A phenylalanine on one strand of the target offers a flat, oily surface for a binder to lean on, with charged side chains close by. The target is a Nudix hydrolase domain-containing protein from the Microgenomates group, and the binder is a 76-residue minibinder. All structures and binding effects described here are computed, not observed.

Target sequence: MAERKEAHEKHGVVFILFDGKRLQLEERIKPQDQFFGYTVIPGGKIEPGEEIYSALRRELLEEYGVKLKEAFGLGDVQRVEDGGSLNVLHIFLVTRWDGDLSNPEGVNRHIEATFSEAGVLCRHPISQKILELLEGKLFGQDC

Starting binder: PSEEEEEEYREMLREFVEMAEEILEEMKEEGSDPEAYYELEVMYRVGKLMLREPAFDVDAGPNNPLIANFKENYLQ

Modelled complex:
């Protein structure tokens, strides 16, 4: 059955947890996952009625067991899915948090990677666009 | 966090950026390994972004992974 009128737009958050040397990636290990076999930048859906920042805090707590302290918006990545739905991913660089990184849900395998390693490991086109967005924010403001 | 606490945090961040820039210059003069240079340059650029942009929910906590990592790997 059809969802609400906003069913043509789906929103998610994607977060790059960066400790100064390595960032967190996740390997999708469930066969039914549309990204099965890919290493991707972690994220999650924004739930109905949930503000973007609230979704970011919730996903960090759920997936990594940490409390968000500092993040920077990097922009979004958009994709039109089959059937015409627009998928909008809001991208954040997360630079400070409280707590030790963990895997409370245990659904996917967590991987730590340098920025260079992430560029090689993240082969999905969406992940590549997200890394390009980050690179542009860090290096594209040269003047 | 108080205005004073936030100012101290930003001052620490400015000091980090200044030190990283100096080390990058030294590595460039010495012909250091390009990968090592890139790693520090990323840290440096993240620090500059943090100084340039106000963050969401800035709560001055004791943990600053960027600065801690820099001290651990580039200072004795």
């Amino acid at each position: 059955m059809a969802e609400r009128k906003e069913a043509h737009e789906k929103h998610g958050v994607v977060f790059i947890l960066f400790d100064g040397k390595r960032l967190q990636l996740e390997e999708r290990i469930k066969p039914q996952d549309q990204f099965f076999g890919y290493t991707v930048i972690p994220g999650g859906k924004i739930e109905p009625g949930e503000e973007i920042y609230s979704a970011l805090r919730r996903e960090l707590l759920e997936e990594y067991g940490v409390k968000l302290k500092e993040a920077f918006g990097l922009g979004d990545v958009q994709r039109v899915e089959d059937g015409g739905s627009l998928n909008v991913l809001h991208i954040f660089l997360v630079t400070r948090w409280d707590g030790d990184l963990s895997n409370p849900e245990g659904v996917n395998r967590h991987i730590e990677a340098t920025f260079s390693e992430a560029g090689v490991l993240c082969r999905h086109p969406i992940s590549q666009k997200i890394l390009e967005l980050l690179e542009g924010k860090l290096f594209g403001q040269d003047c | 966090p108080s205005e004073e606490e936030e100012e101290e945090y930003r001052e620490m961040l400015r000091e980090f950026v200044e030190m990283a820039e100096e080390i990058l210059e030294e590595m460039k003069e010495e012909g250091s390994d390009p990968e090592a240079y890139y790693e520090l340059e990323v840290m440096y650029r993240v620090g500059k972004l943090m100084l340039r942009e106000p963050a969401f929910d800035v709560d001055a906590g004791p943990n600053n992974p960027l600065i801690a990592n820099f001290k651990e790997n580039y200072l004795q």

The binder's second helix lies across the target's Phe18, Phe72, Phe115, Leu138 and Phe139, and the following loop runs beside the target strand holding Lys69 to Ala71. Each trial modifies the parent sequence, the best design so far, which is replaced only when a variant outranks it.

## Trial 1: Positions 58 and 61

V58E/G61D adds two acids to the loop. Val58 grazes the target's Lys69 and Glu70, while the Gly61 backbone hydrogen-bonds to its Arg96. When you put these changes into the binder, predicted affinity falls. Glu58 forms salt bridges with the target's Lys67 and Lys69 but approaches its Asp98, and the bond to Arg96 disappears. Repulsion and that lost bond may outweigh the new pairings.

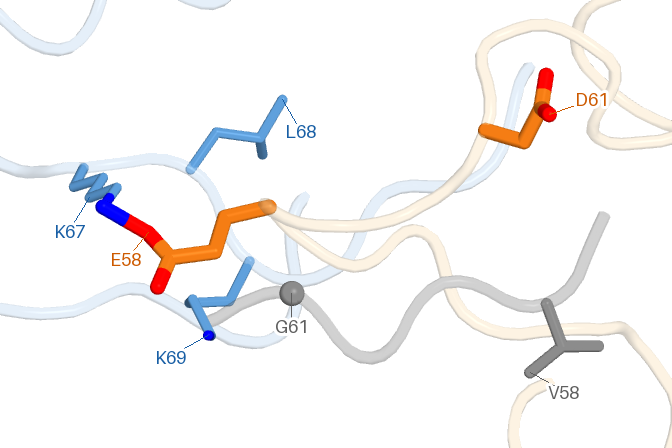
V58E/G61D near the target's Lys67, Leu68 and Lys69, with the old binder overlaid on the new pose, old side chains gray, new ones orange and target residues blue. Only one of the repeated predictions is pictured each time, with dashes for its possible hydrogen bonds; only those that persist from model to model count as bonds in the text.

## Trial 2: Positions 42, 45 and 59

Here V42F/R45V/D59L is examined. Val42 nestles against the target's Phe18, Phe115 and Phe139, Arg45 lies on its Leu138 and Phe139, and Asp59 pairs with its Lys69. Predicted binding is greatly diminished, and no reliable complex emerges. A ring may overcrowd the space around position 42, though the other changes could also be responsible.

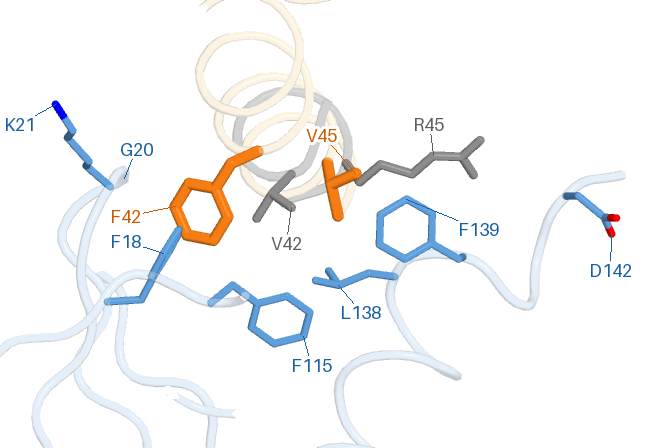
V42F and R45V overlaid on the parent's pose, near the target's Phe18, Phe115, Leu138 and Phe139.

## Trial 3: Positions 49 and 56

In L49I/F56A, the outgoing Leu49 touches the target's Phe72, and Phe56 rests on its Tyr53 and Ala71, with a backbone hydrogen bond to the latter. The predicted outcome is a loss of affinity. Ile49 still reaches Phe72, but Ala56 makes no lasting contact and the binder shifts, suggesting that the ring anchors the loop.

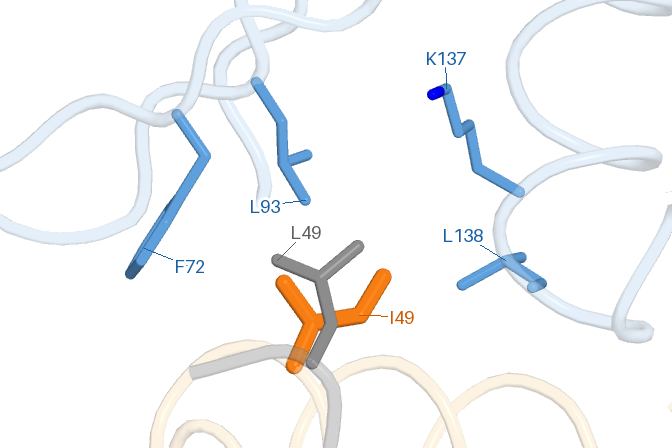
L49I beside the target's Phe72, Leu93, Lys137 and Leu138.

## Trial 4: Positions 9, 42 and 65

Y9Q/V42K/P65T replaces a tyrosine touching the target's Glu70 and Arg96, the valine among its phenylalanines, and a proline against its Asp19. With these changes in place, the binder is expected to bind far more loosely. No dependable pose is found. Burying lysine's charge among aromatic rings is a plausible cause, though it is not tested alone.

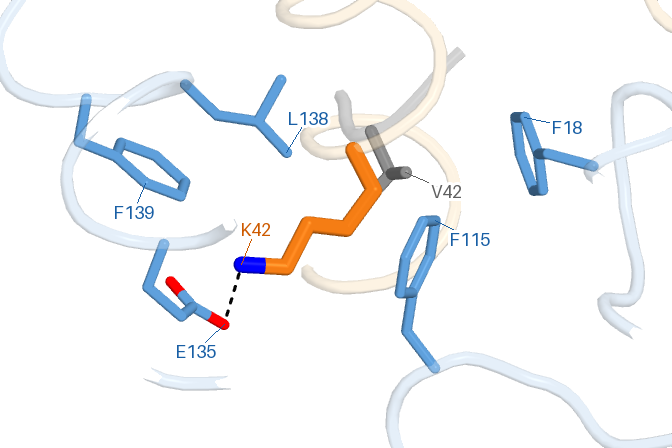
V42K near the target's Phe18, Phe115 and Phe139.

## Trial 5: Positions 45, 56 and 66

R45L/F56M/L66V alters the arginine on the target's Leu138 and Phe139, the phenylalanine on its Tyr53, and a leucine skimming its Asp19 and Gly20. When you make these changes, modelled affinity drops. Leu45 keeps its packing and Val66 touches Gly20. Met56 reaches the target's Tyr53 and Leu68 but loses the backbone bond to Ala71, perhaps because a flexible chain steadies the loop less well than a ring.

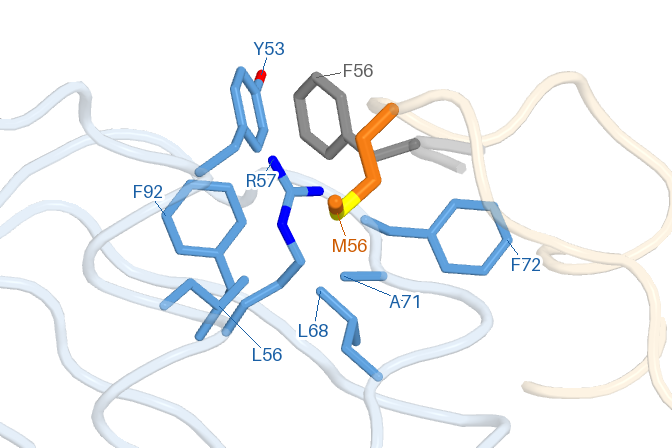
F56M among the target's Tyr53, Leu68 and Ala71.

## Trial 6: Positions 41, 57 and 66

Next comes E41L/D57R/L66Q. Glu41 lies on the target's Phe139, Asp57 pairs with the target's Arg57, and Leu66 only brushes the target. Predicted binding is enhanced, and this variant becomes the parent sequence.

Leu41 offers Phe139 a nonpolar partner. The binder's new Arg57 forms a salt bridge with the target's Glu70, despite the nearby positive Arg96. Gln66 hydrogen-bonds to the target backbone at Phe18 and Gly20. Any of the three could contribute.

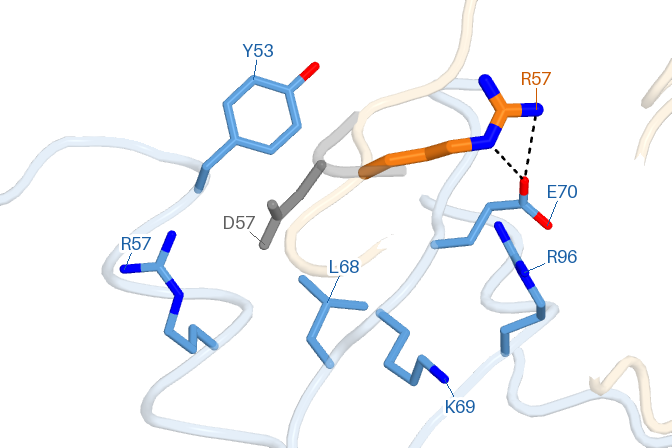
D57R near the target's Arg57, Glu70 and Arg96.

## Trial 7: Positions 43 and 64

M43A/N64K shortens a methionine pressed against the target's Gly20 and replaces an asparagine grazing its Thr95 and Arg96. The prediction is a gain of affinity, so both changes enter the parent sequence. Ala43 hardly touches the target, and Lys64 has no stable partner. However, the binder's Glu6, Tyr38 and Glu39 gain contacts with the target's Arg96, Ser116 and Thr114, respectively. Less bulk at 43 may let the helix settle.

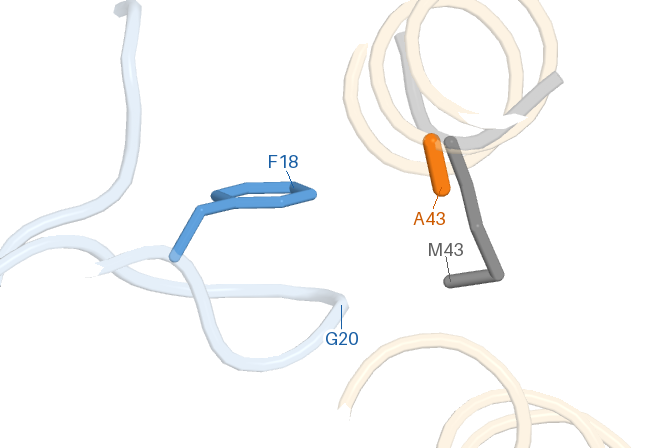
M43A facing the target's Phe18 and Gly20.

## Trial 8: Positions 6, 35 and 43

E6L/E35L/A43M changes Glu6, paired with the target's Arg96; Glu35, near its like-charged Glu117; and Ala43, skimming its Phe18 and Gly20. This variant is predicted to bind more loosely. Leu6 loses the salt bridge, Leu35 offers little contact, and Met43 again presses on Gly20. The lost pairing or restored bulk may cost more than removing the repulsion saves.

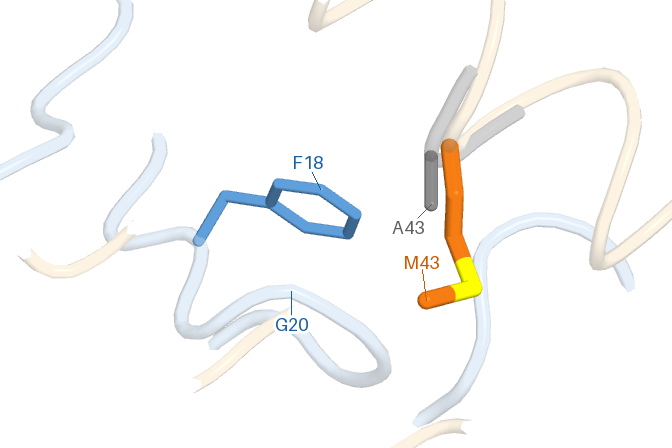
A43M facing the target's Phe18 and Gly20.

## Trial 9: Positions 66 and 74

Q66D/Y74E replaces Gln66, now resting on the target's Asp19 and Trp97, and Tyr74, which brushes its Gly20 and Lys21. When you introduce these acids, predicted affinity falls steeply. Neither keeps a contact, and the binder's Arg52 loses its hydrogen bond to the target's Lys137 backbone. Repulsion from Asp19 is one possible cause.

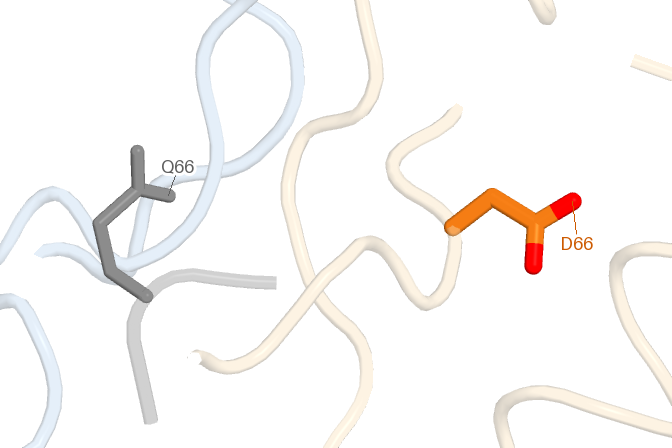
Q66D with the old binder overlaid on the new pose, and no target residue close enough to draw.

## Trial 10: Positions 45 and 63

Here R45D/N63Q is tested. In this parent, Arg45 packs against the target's Leu138 and Phe139, hydrogen-bonds to the Leu138 backbone and pairs with Asp142. Asn63 grazes the target's Lys69 and Arg96. Computed binding is sharply diminished. Asp45 keeps the packing and gains a backbone bond to the target's Gln141, while Gln63 makes little contact. A negative charge probably sits poorly near Asp142.

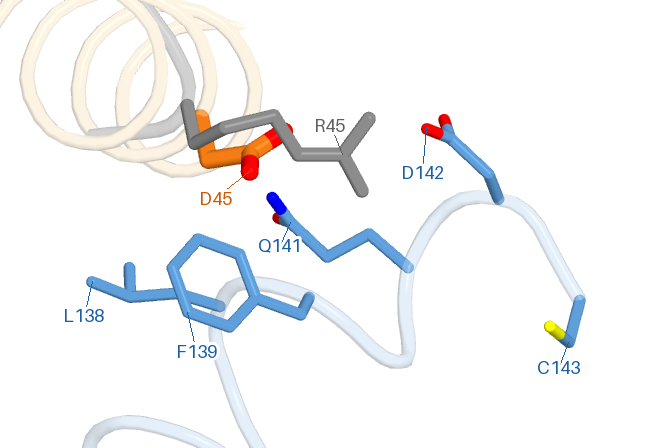
R45D near the target's Leu138, Phe139, Gln141 and Asp142.

## Trial 11: Positions 41 and 53

L41Y/E53Q changes the leucine on the target's Phe139 and the glutamate on its Phe72. The predicted outcome is lower affinity. Both replacements keep their partners, so the local contacts do not explain the decline, although the binder's Arg52 again loses its hydrogen bond.

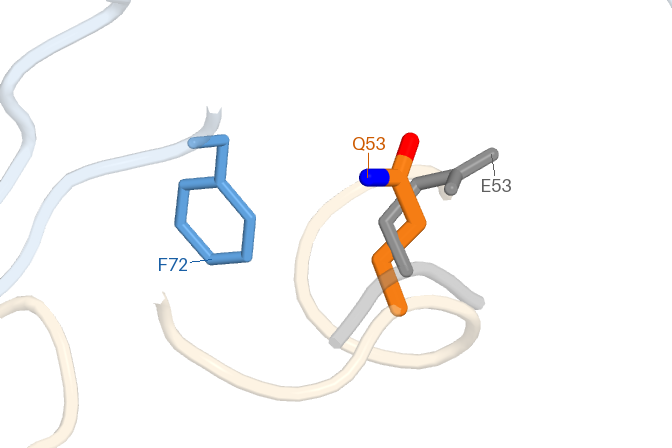
E53Q beside the target's Phe72.

## Trial 12: Positions 45 and 66

R45G/Q66M removes the arginine that reaches the target's Leu138, Phe139 and Asp142, and replaces the glutamine on its Asp19 and Trp97. With both changes made, the binder is expected to bind about as before, and the parent stays. Both positions largely let go, but the binder's Val46 and Leu49 now reach the target's Leu93. That packing may compensate, and the salt bridge to Asp142 appears dispensable.

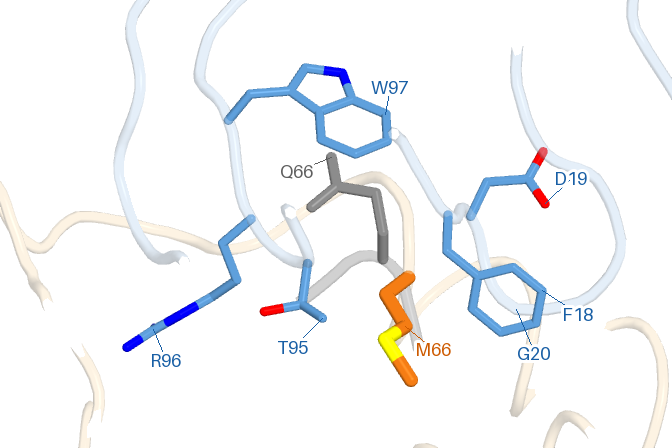
Q66M near the target's Asp19, Gly20 and Trp97.

## Trial 13: Positions 43 and 59

A43N/D59E lengthens the alanine skimming the target's Phe18 and Gly20 and the aspartate paired with its Lys69. When you put these into the binder, modelled affinity declines. Asn43 gains packing and a hydrogen bond to the Gly20 backbone, but Glu59 loses the salt bridge despite keeping its charge. Reach seems to matter at 59, and 43 may prefer to stay small.

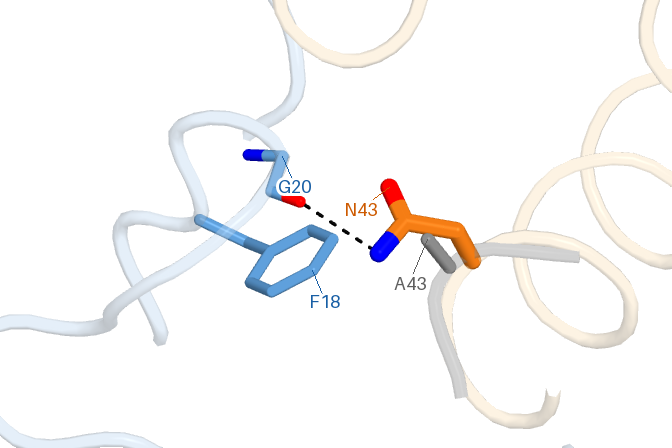
A43N facing the target's Phe18 and Gly20.

## Trial 14: Positions 39, 49 and 66

Now consider E39S/L49D/Q66Y. Glu39 touches the target's Thr114, Leu49 lies against its Phe72, Lys137 and Leu138, and Gln66 meets its Asp19 and Trp97. Predicted binding is severely weakened, with no trustworthy pose. The likeliest cause is Asp49, which would have to shed its surrounding water to enter an oily patch.

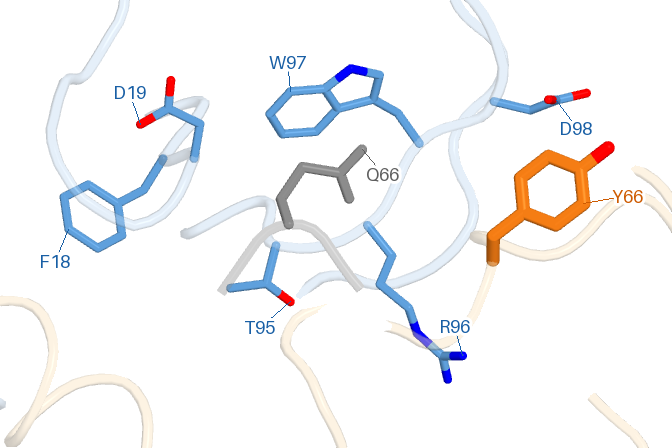
Q66Y overlaid on the parent's pose, near the target's Asp19, Arg96 and Trp97.

## Trial 15: Positions 48 and 56

In K48R/F56E, the outgoing Lys48 grazes the target's Asp142, while Phe56 covers its Tyr53 and Leu68 and bonds to the Ala71 backbone. The prediction is a loss of affinity. Arg48 finds no partner. Glu56 keeps the backbone bond and Tyr53 but leaves Leu68, suggesting that nonpolar coverage matters too.

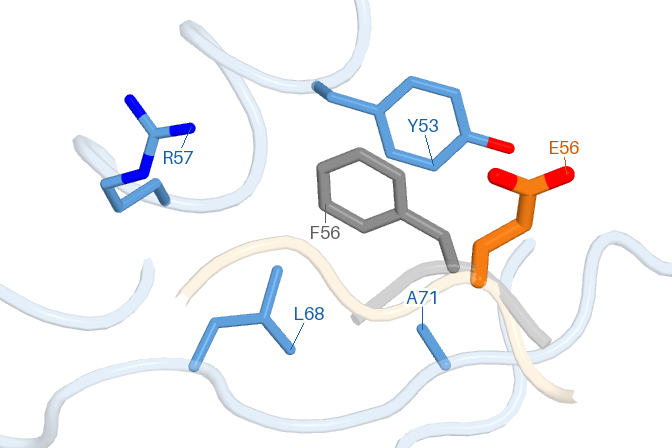
F56E near the target's Tyr53, Leu68 and Ala71.

## Trial 16: Positions 50 and 59

M50L/D59S replaces the methionine on the target's Phe72 and Thr95 and the aspartate paired with its Lys69. The resulting binder is predicted to bind much more loosely. Leu50 keeps both partners, whereas Ser59 loses contact. The missing salt bridge is the clearest suspect, although leucine's branched shape may also fit less well.

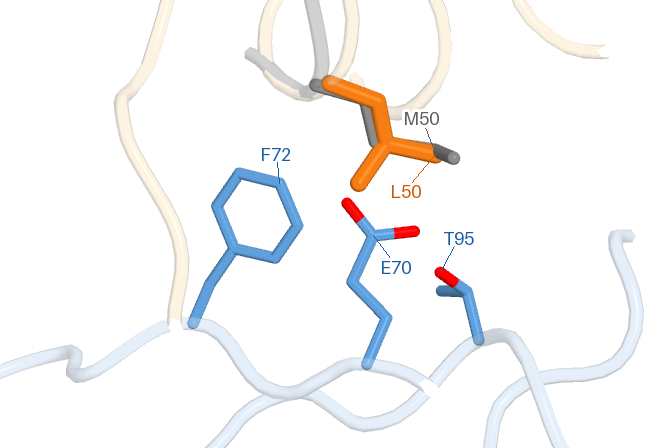
M50L beside the target's Glu70, Phe72 and Thr95.

## Trial 17: Positions 45 and 68

R45K/A68L changes the arginine touching the target's Leu138, Phe139 and Asp142, and an alanine with no steady contact. When you make these changes, predicted affinity rises, and the variant becomes the parent sequence.

Lys45 keeps the packing without the salt bridge or hydrogen bond. The binder's Leu68 stays off the target, yet its Asn63 now packs against the target's Arg96 and Asp98, and its Gln66 pairs backbones with the target's Thr95. The new leucine may help shape the loop, but its effect is not isolated.

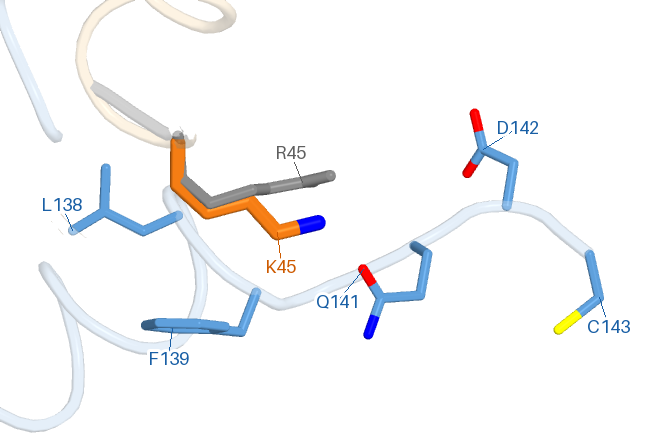
R45K near the target's Leu138, Phe139 and Asp142.

## Trial 18: Positions 39, 58 and 61

Here E39N/V58E/G61D is examined. Glu39 touches the target's Thr114, Val58 packs against the target's Arg57 and Leu68 and bonds to its Lys69 backbone, and Gly61 has no lasting contact. Predicted binding is diminished. Asn39 hydrogen-bonds to the target's Phe115 and Ser116, and Glu58 pairs with the target's Arg57. However, the binder's Val42 leaves the target's Phe18, and its Asn63 leaves Arg96. The new polar contacts apparently cannot repay these losses.

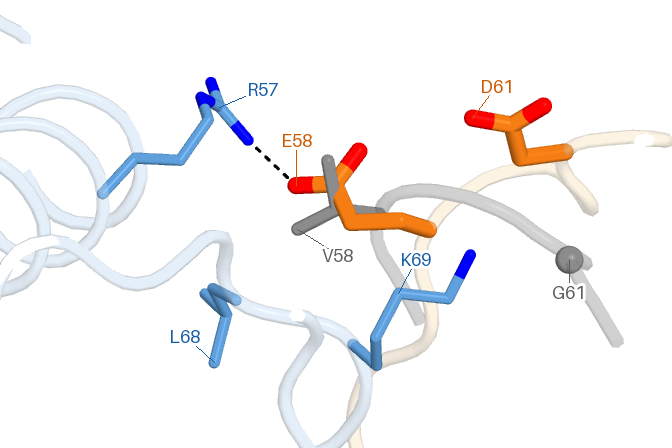
V58E/G61D near the target's Arg57, Leu68 and Lys69.

## Trial 19: Positions 53, 58 and 61

E53Q/V58E/G61D combines the same valine and glycine replacements with a change to the glutamate on the target's Phe72. The predicted outcome is a large loss of affinity. Glu58 again pairs with the target's Arg57, but the pose shifts, Gln53 scarcely reaches Phe72, and the binder's Leu49 leaves the target's Leu138. The loop changes may be pulling the helix off its seat.

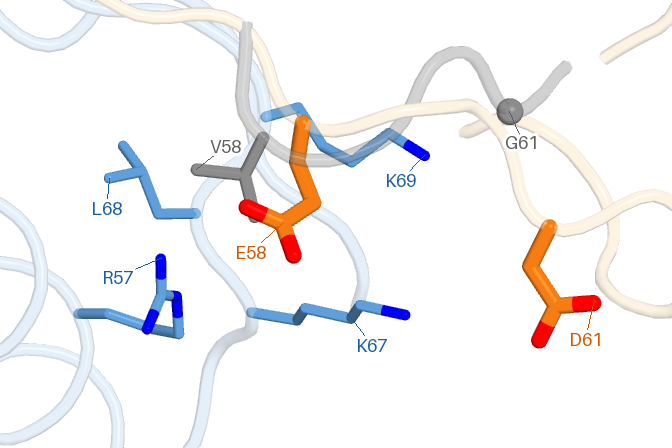
V58E/G61D near the target's Arg57, Lys67, Leu68 and Lys69.

## The best design and its lessons

The best design comes from trial 17 and carries E41L/M43A/R45K/D57R/N64K/L66Q/A68L. Its predicted binding is far better than the start's, and its interface is modelled with confidence.

Final binder: PSEEEEEEYREMLREFVEMAEEILEEMKEEGSDPEAYYELLVAYKVGKLMLREPAFRVDAGPNKPQILNFKENYLQ

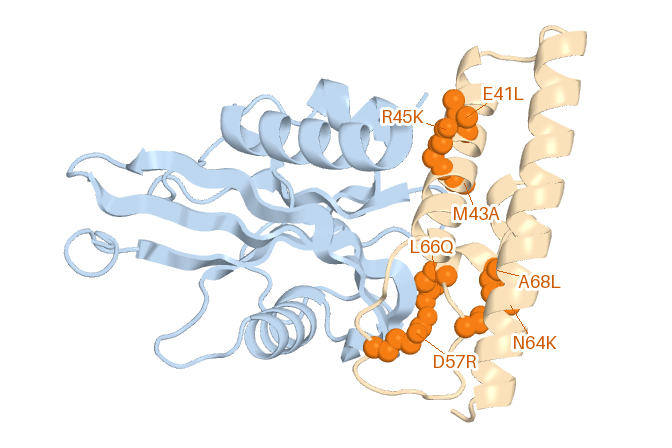
The final complex, with the target pale blue, the binder pale orange and the changed side chains as orange spheres.

Because the changes come in groups, preferences at single positions remain inferences. The predictions favor a nonpolar helix face, with Leu41, Val42, Val46, Leu49 and Met50 covering the target's Phe18, Phe72, Phe115, Leu138 and Phe139. They also favor a small residue at binder position 43, lysine at 45, and Arg52 bonded to the target's Lys137 backbone.

In the binder's loop, they favor an aromatic ring at 56 against the target's Tyr53 and Leu68, arginine at 57 for its Glu70, and aspartate at 59 for its Lys69. Backbone hydrogen bonds from binder positions 56, 58, 63 and 66 fasten the loop to the target's strands.

The models argue against charge at binder positions 42 and 49, extra bulk at 42 and 43, acids at 45, 56 and 66, and the V58E/G61D pair. Above all, they favor preserving the nonpolar packing and backbone bonds over trading them for another salt bridge.